# Reading a minibinder's interface with SixA

The starting design is a helical minibinder of 92 residues, set against the phosphohistidine phosphatase SixA from a hydrothermal vent metagenome. All structures and binding outcomes here are predictions, with no measurements behind them.

Target sequence: MFVYLVRHGMAKSEVEDPERGLTTGGEKDIAKVAASLKKRGVVVDNIFHSPKKRAAQTARIIAEVIRPGLLPEVSDGLLPEDDAEQWLDRLEDMDCDTMLVGHLPYMGVLASLLRCGDGDNAVEEFAPGTVVCLERAGECYEMQWKVTPGRL

Starting design: MTFEEYKAFLRALTRSDLEGIIRLLETARFSEKIVRLAFEYFYAHFYAKGGKLEPGSEASRRADEVLRRLEALARKHGVSVEELIARVEDER

Folding the sequences together gives this model.
């Protein structure tokens, strides 16, 4: 079972856009990430995203490329300040490949809770548009790869 | 910080176990990466716009103590507290 943790792409400031949608550069970055995921053969059964516009847009761009016809679902528990144990517990009961699109610091904490390994080595950095691939290995997950805009 | 300490600390953070956080801040060795993660998550959860604590409560006083300790630890590592706060606020 694979889990994909995604930080939304570069977003507009609140002054530019009260809903803080993706910048043009952010949209292009996510399109490049999505193409890289497709080239890697990434196939997901579900995509969940936080209710923020920037997360929804990121999820939609990725889904259109790697799983045309899949509709990403909004989920509670993916906001920057949300309790990472909610999705940690939910993933425990799942048996399908899942992508979660959200924010920092949440994604950093969730990744660390899932991963096997030492403290400092377990801390994964998420630039905007980063995708981290984790594979379930017994009680914890193993880091497989990371894709970041500019480092495809 | 050992693997067991790290996991215990993350669990204390996500469960709002303020005493557990303080104990680990006093006894474990923290890297810059872990301090940044801990500060950002703790600040986002308790202090970012729309914060969840009632002013004057015991929980608020304990959370303020945790925040002060995290701030001190960040500064010991040469990390700008103002930068960390700005990053969290930008994500909201």
């Amino acid at each position: 079972m694979f889990v994909y943790l995604v930080r939304h792409g570069m977003a507009k400031s609140e002054v530019e856009d009260p809903e803080r949608g993706l910048t043009t550069g952010g949209e292009k970055d996510i399109a490049k990430v999505a193409a890289s995921l497709k080239k890697r053969g990434v196939v997901v059964d579900n995509i969940f995203h936080s209710p923020k516009k920037r997360a929804a847009q990121t999820a939609r761009i990725i889904a259109e490329v790697i799983r045309p016809g899949l509709l990403p679902e909004v989920s509670d528990g993916l906001l920057p300040e949300d309790d990472a144990e909610q999705w940690l517990d939910r993933l425990e009961d799942m048996d399908c490949d899942t992508m979660l699109v959200g924010h920092l610091p949440y994604m950093g904490v969730l990744a660390s809770l899932l991963r096997c390994g030492d403290g400092d080595n377990a801390v994964e950095e998420f630039a905007p548009g980063t995708v981290v691939c984790l594979e379930r290995a017994g009680e914890c997950y193993e880091m497989q790869w990371k894709v970041t805009p500019g480092r495809l | 910080m050992t693997f067991e300490e790290y996991k215990a600390f993350l669990r204390a953070l996500t469960r709002s176990d303020l005493e557990g956080i303080i104990r680990l801040l006093e006894t474990a060795r923290f890297s810059e990466k872990i301090v940044r993660l801990a500060f950002e998550y703790f600040y986002a959860h308790f202090y970012a716009k729309g914060g969840k604590l009632e002013p004057g409560s015991e929980a608020s006083r304990r959370a303020d103590e945790v925040l002060r300790r995290l701030e001190a630890l960040a500064r010991k590592h040469g990390v700008s507290v103002e930068e960390l706060i700005a990053r969290v606020e930008d994500e909201r």

The binder's helix 1 lays Y6 and L10 against target S112, while its R11 and R15 form salt bridges with target E85. Helix 3 spreads L37, Y41 and A44 over a largely nonpolar patch around target P105, G108 and V109. From helix 5, E91 reaches target R7, H8 and H103, and D90 pairs with target R20.

Each variant is compared with the baseline, the best design up to that point. Replacements are always in the binder.

## 1. E91A

Q: Binder E91 forms a salt bridge with target R7 and hydrogen bonds with H8 and H103. What happens when it becomes alanine?

A: The variant is predicted to bind more weakly. A91 retains a backbone hydrogen bond to target R54 and contact with P80, but the carboxylate's interactions vanish. This arginine and histidine cluster probably rewards a negative charge.

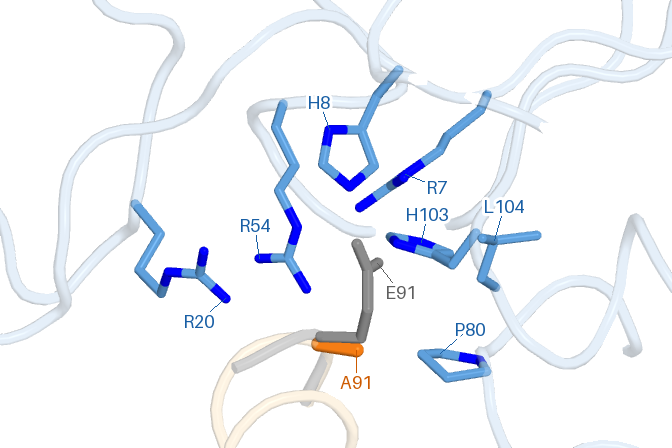
E91A near target R7, H8 and H103, with the old side chain gray, the new one orange and target residues blue. These views use one predicted model apiece and draw its polar contacts as dashes; only those that persist from model to model count as bonds in the text.

## 2. F3Q, R87E and D90E

Q: Binder F3 rests against target C116, G117 and D118. In helix 5, R87 grazes target L104 and D90 pairs with target R20. How do glutamine at 3 and glutamates at 87 and 90 fare?

A: Predicted binding is about the same, so the baseline stays. Q3 touches only target G117, E87 has no lasting contact, and E90 keeps its backbone hydrogen bond to target R20 without the salt bridge. Either the lost contacts matter little or the effects offset one another.

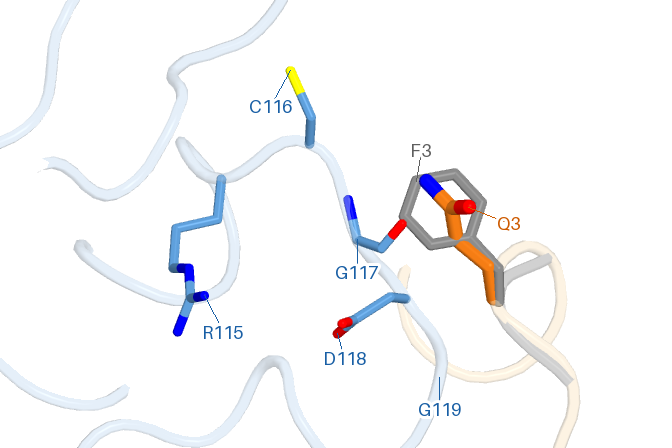
F3Q beside target C116, G117 and D118.

## 3. F3Q, H45K and R87E

Q: What if F3Q and R87E come instead with H45K, replacing a helix 3 histidine that hydrogen-bonds to the backbone of target E81?

A: The calculation favors this variant, and all three replacements enter the baseline. Q3 and E87 behave as before, while K45 only brushes target E81. Lysine may suit the target's acidic stretch from E81 to D83, but the contacts show no clear cause, and no replacement is tested alone.

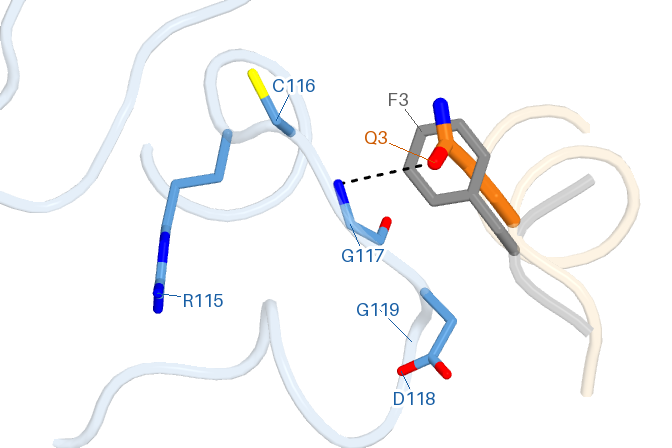
F3Q with the target segment from R115 to G119.

## 4. Y6S

Q: In helix 1, Y6 hydrogen-bonds to target S112 and lies against both it and A122. What does a much smaller serine do?

A: The calculation has no real preference, and Y6 stays. S6 touches target G117, while binder Q3 and K7 pick up contacts with target C116. These may compensate, or the ring may contribute little.

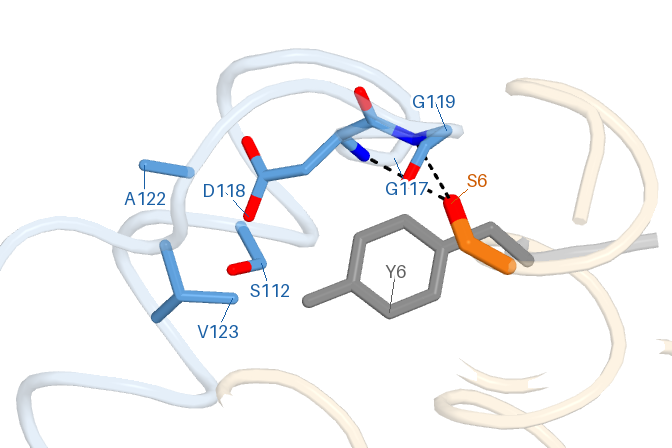
Y6S near target S112, G117 and A122.

## 5. S31F

Q: Binder S31 lies in a loop and has no persistent target contact in this baseline. How does phenylalanine fare there?

A: It is disfavored by the calculation. F31 merely skims target D120 and N121, although helix 1 gains contacts around target C116 and G117. A plausible cost is a large nonpolar ring left exposed beside polar residues.

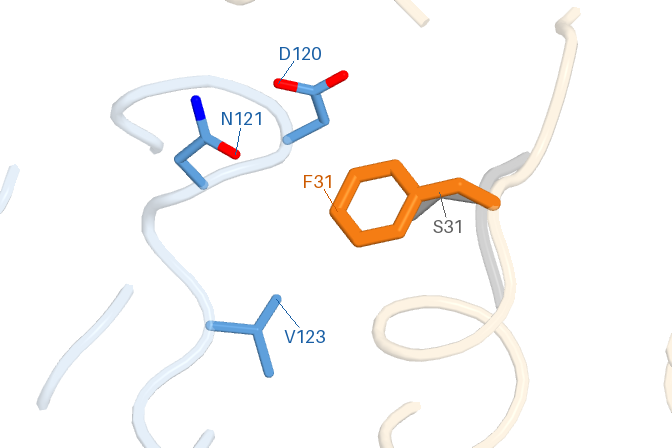
S31F beside target D120, N121 and V123.

## 6. E91P

Q: Binder E91 engages target R7, H8 and H103 through its side chain and R54 through its backbone. What follows from proline at this end of helix 5?

A: Weaker binding is predicted. P91 gives up those interactions for a backbone hydrogen bond to target R20, and binder D90 and R92 lose their bonds to target R20 and R54, respectively. Besides removing the charge, proline probably shifts the tail by restricting its backbone.

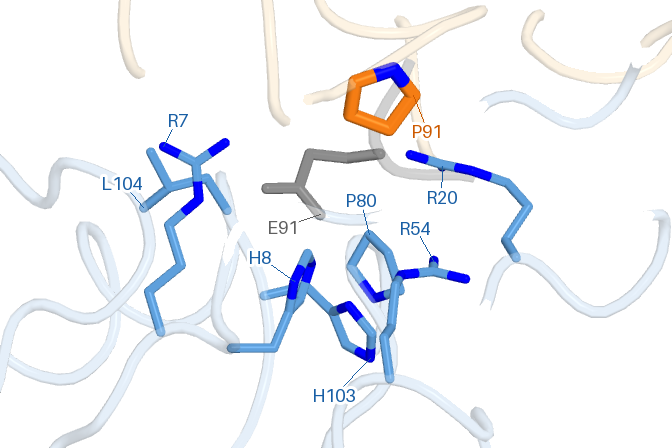
E91P among target R7, H8, R20, R54 and H103.

## 7. S16G

Q: Binder S16 sits in the loop after helix 1, without a regular partner on the target. What does glycine change?

A: This variant is predicted to bind more tightly and becomes the baseline. G16 has no partner either, but binder R11 settles against target E85, and binder K45 hydrogen-bonds to the backbone of target E81. Glycine permits backbone angles that other residues resist, so it may let the helices seat more comfortably.

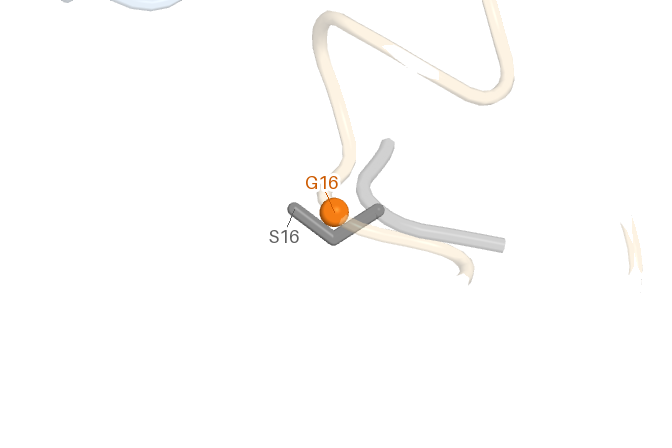
S16G, with no target residue close enough to be drawn.

## 8. M1F

Q: The binder's first residue, M1, hydrogen-bonds through its backbone to target N121. What happens with phenylalanine in its place?

A: The calculation strongly disfavors it. F1 has no stable target contact, and binder Y41 loses a hydrogen bond to the backbone of target A84. The ring may reposition the terminus, though these small changes do not explain so large an effect.

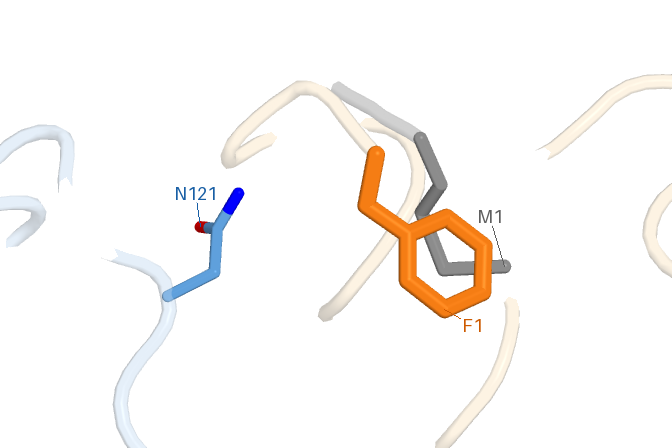
M1F beside target N121.

## 9. Y6W, L37A and D90N

Q: Binder Y6 meets target S112 and N121, L37 covers target P105, G108, V109 and V123, and D90 pairs with target R20. How do tryptophan, alanine and asparagine, respectively, do together?

A: They are predicted to make the design bind far more weakly. W6 still hydrogen-bonds to target S112 and leans on A122 and V123. A37 reaches only target V123, and neutral N90 loses the salt bridge. Uncovering the nonpolar patch is a likely cost, but the three effects cannot be separated.

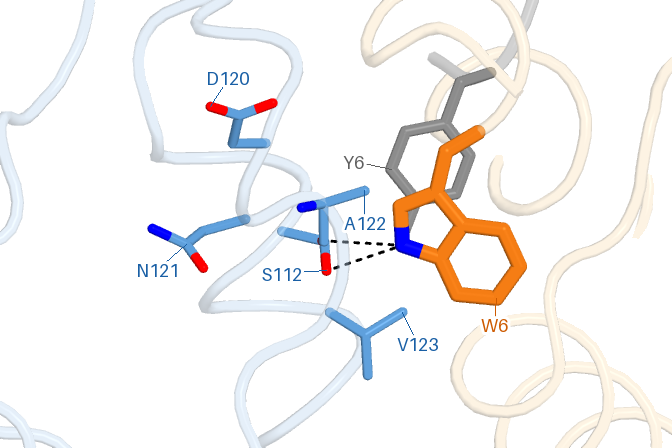
Y6W near target S112, A122 and V123.

## 10. Y6L

Q: Binder Y6 touches target N121 and hydrogen-bonds to S112. What if it becomes leucine, whose side chain is wholly nonpolar?

A: Computed binding is essentially unchanged, and the baseline keeps tyrosine. L6 makes only glancing contact with target G119 and A122, and binder Y41 and K45 lose hydrogen bonds to the target backbone. Together with Y6S, this suggests that the tyrosine is dispensable.

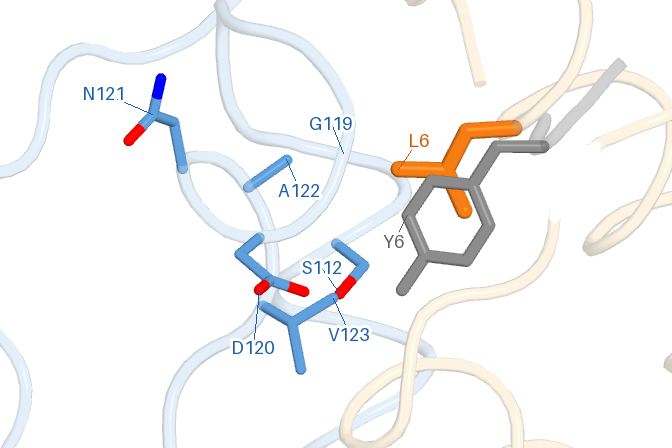
Y6L near target S112, G119 and A122.

## 11. A44G

Q: In helix 3, A44 nestles against target E81 and P105. What does removing its methyl group do?

A: The variant is expected to bind more weakly. G44 leaves target P105 and scarcely reaches E81, while binder K7 and T14 lose hydrogen bonds to the target, despite some gains elsewhere. The methyl probably fills a small space, and glycine's flexibility may also loosen the helix.

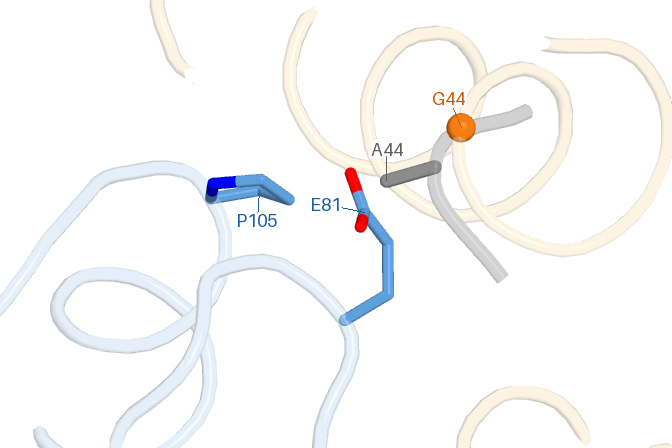
A44G beside target E81 and P105.

## 12. Y6R, L73I and E91Y

Q: Binder Y6 meets target S112 and N121, L73 in helix 4 has no sustained target contact, and E91 engages target R7, H8 and H103. What comes of arginine, isoleucine and tyrosine, respectively?

A: The combination is heavily disfavored by the calculation. R6 forms a salt bridge with target D120 and bonds to the backbone of G117, while I73 stays out of contact. Y91 lies against target P80, L104 and P105, abandoning glutamate's polar partners. That loss probably contributes, given E91A, but the other replacements may too.

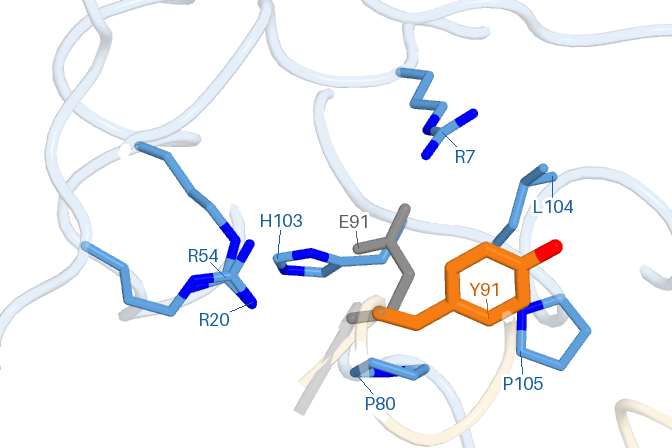
E91Y among target R7, P80, H103, L104 and P105.

## 13. L10Q

Q: In helix 1, L10 sits against target S112 and L113. How does glutamine, similar in size but polar, compare?

A: Much weaker binding is predicted. Q10 retains only target L113, binder R11 no longer lies snugly against target E85, and binder K45 loses its bond to target E81. An amide is costly to shield from water without hydrogen-bond partners, so this spot likely needs a nonpolar side chain.

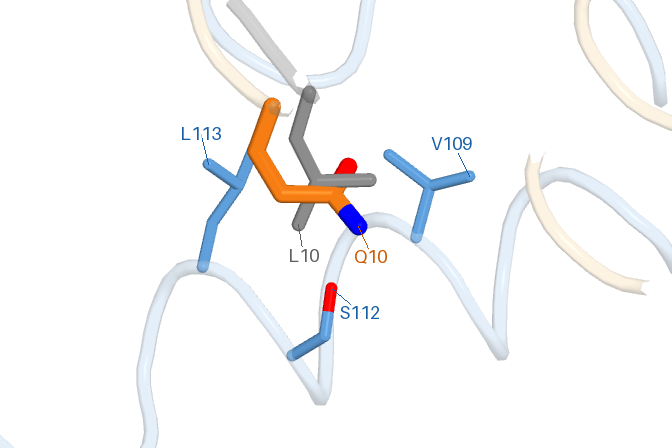
L10Q near target V109, S112 and L113.

## 14. Q3Y, K33R and E91Y

Q: Binder Q3 touches target G117, K33 in helix 3 meets target V123 and pairs with E125, and E91 bonds to target R7, H8 and H103. What about tyrosines at 3 and 91 with arginine at 33?

A: This variant is predicted to bind far more weakly. Y3 adds contact with target C116, and R33 keeps lysine's contacts while bonding to the backbone of target V123. Y91 hardly reaches target R7, R20 and R54. The missing carboxylate is again the likeliest cause, although E91Y is not isolated.

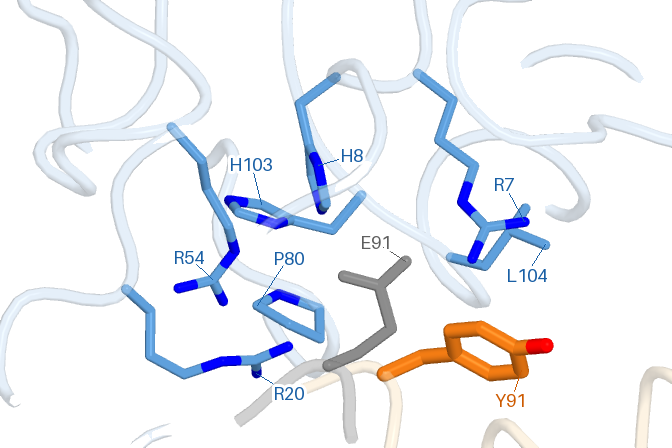
E91Y among target R7, H8, R20, R54 and H103.

## 15. L37H

Q: From helix 3, L37 spans target P105, G108, V109 and V123. What does histidine do there?

A: The calculation disfavors it by a wide margin. H37 touches only target V123, and binder Y6, K7 and L10 lose contacts at target S112 and L113. A flat, polar ring probably fits this nonpolar surface poorly and disturbs helix 1 as well.

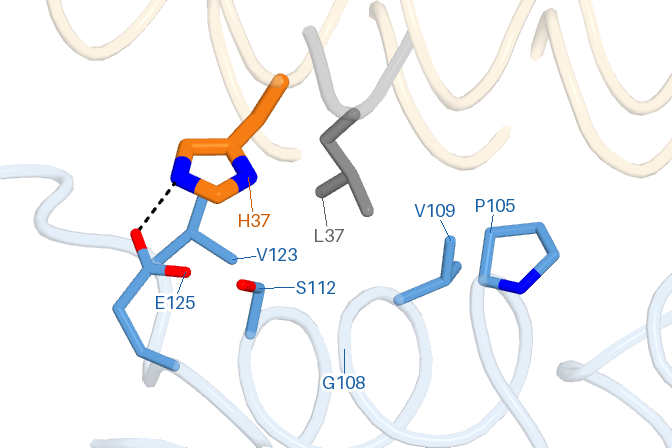
L37H near target P105, G108, V109 and V123.

## 16. T2N, T14R and A44M

Q: Binder T2 grazes target N121, T14 in helix 1 touches target A84 and hydrogen-bonds to E85, and A44 meets target E81 and P105. How do asparagine, arginine and methionine, respectively, fare?

A: Predicted binding is much weaker. N2 loses touch with the target, though R14 forms salt bridges with target D83 and E85, and M44 extends to target P80. Meanwhile, binder K7 loses its bonds to the backbone of target L113 and R115, and binder L10 leaves target S112. The longer side chains may displace helix 1, but no single replacement can be blamed.

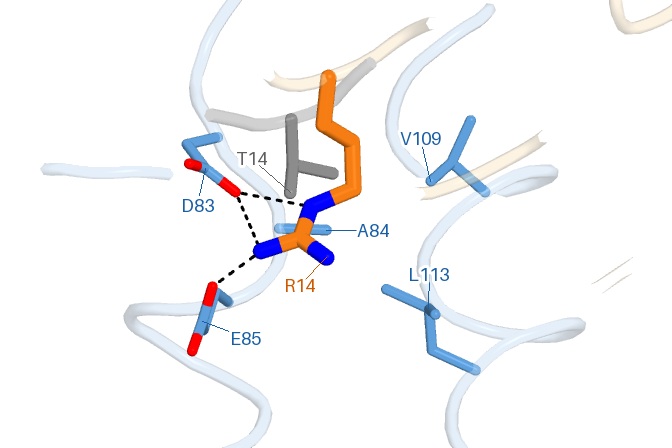
T14R near target D83, A84 and E85.

## The resulting design and what the target wants

The best design overall carries F3Q, S16G, H45K and R87E, and is predicted to bind far more tightly than the start, with a confidently modelled interface.

Final sequence: MTQEEYKAFLRALTRGDLEGIIRLLETARFSEKIVRLAFEYFYAKFYAKGGKLEPGSEASRRADEVLRRLEALARKHGVSVEELIAEVEDER

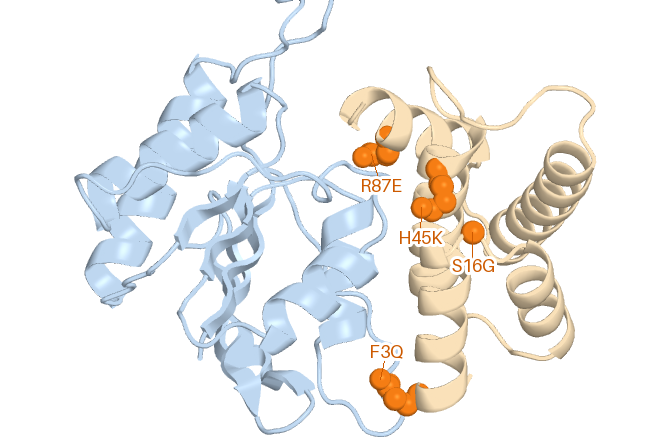
The final complex, with the target pale blue, the binder pale orange and side chains that differ from the start as orange spheres.

The predictions favor a nonpolar center: leucine at binder position 10 against target S112 and L113, leucine at 37 over target P105, G108, V109 and V123, and alanine at 44 beside target E81 and P105. They also favor glutamate at 91, where its carboxylate meets target R7, H8 and H103.

Around these anchors, the preferred design has glycine at loop position 16 and lysine at 45 facing target E81, the latter supported only together with Q3 and E87. Binder K7, R11, R15 and Y41 also make contacts, but are never replaced, so their importance is untested. Position 6 accepts serine or leucine as well as tyrosine.

The calculations argue against polar replacements at 10 and 37, glycine at 44, phenylalanine at 1 or 31, and removal of the acid at 91. New salt bridges elsewhere do not rescue predicted binding in the variants that also disturb these anchors.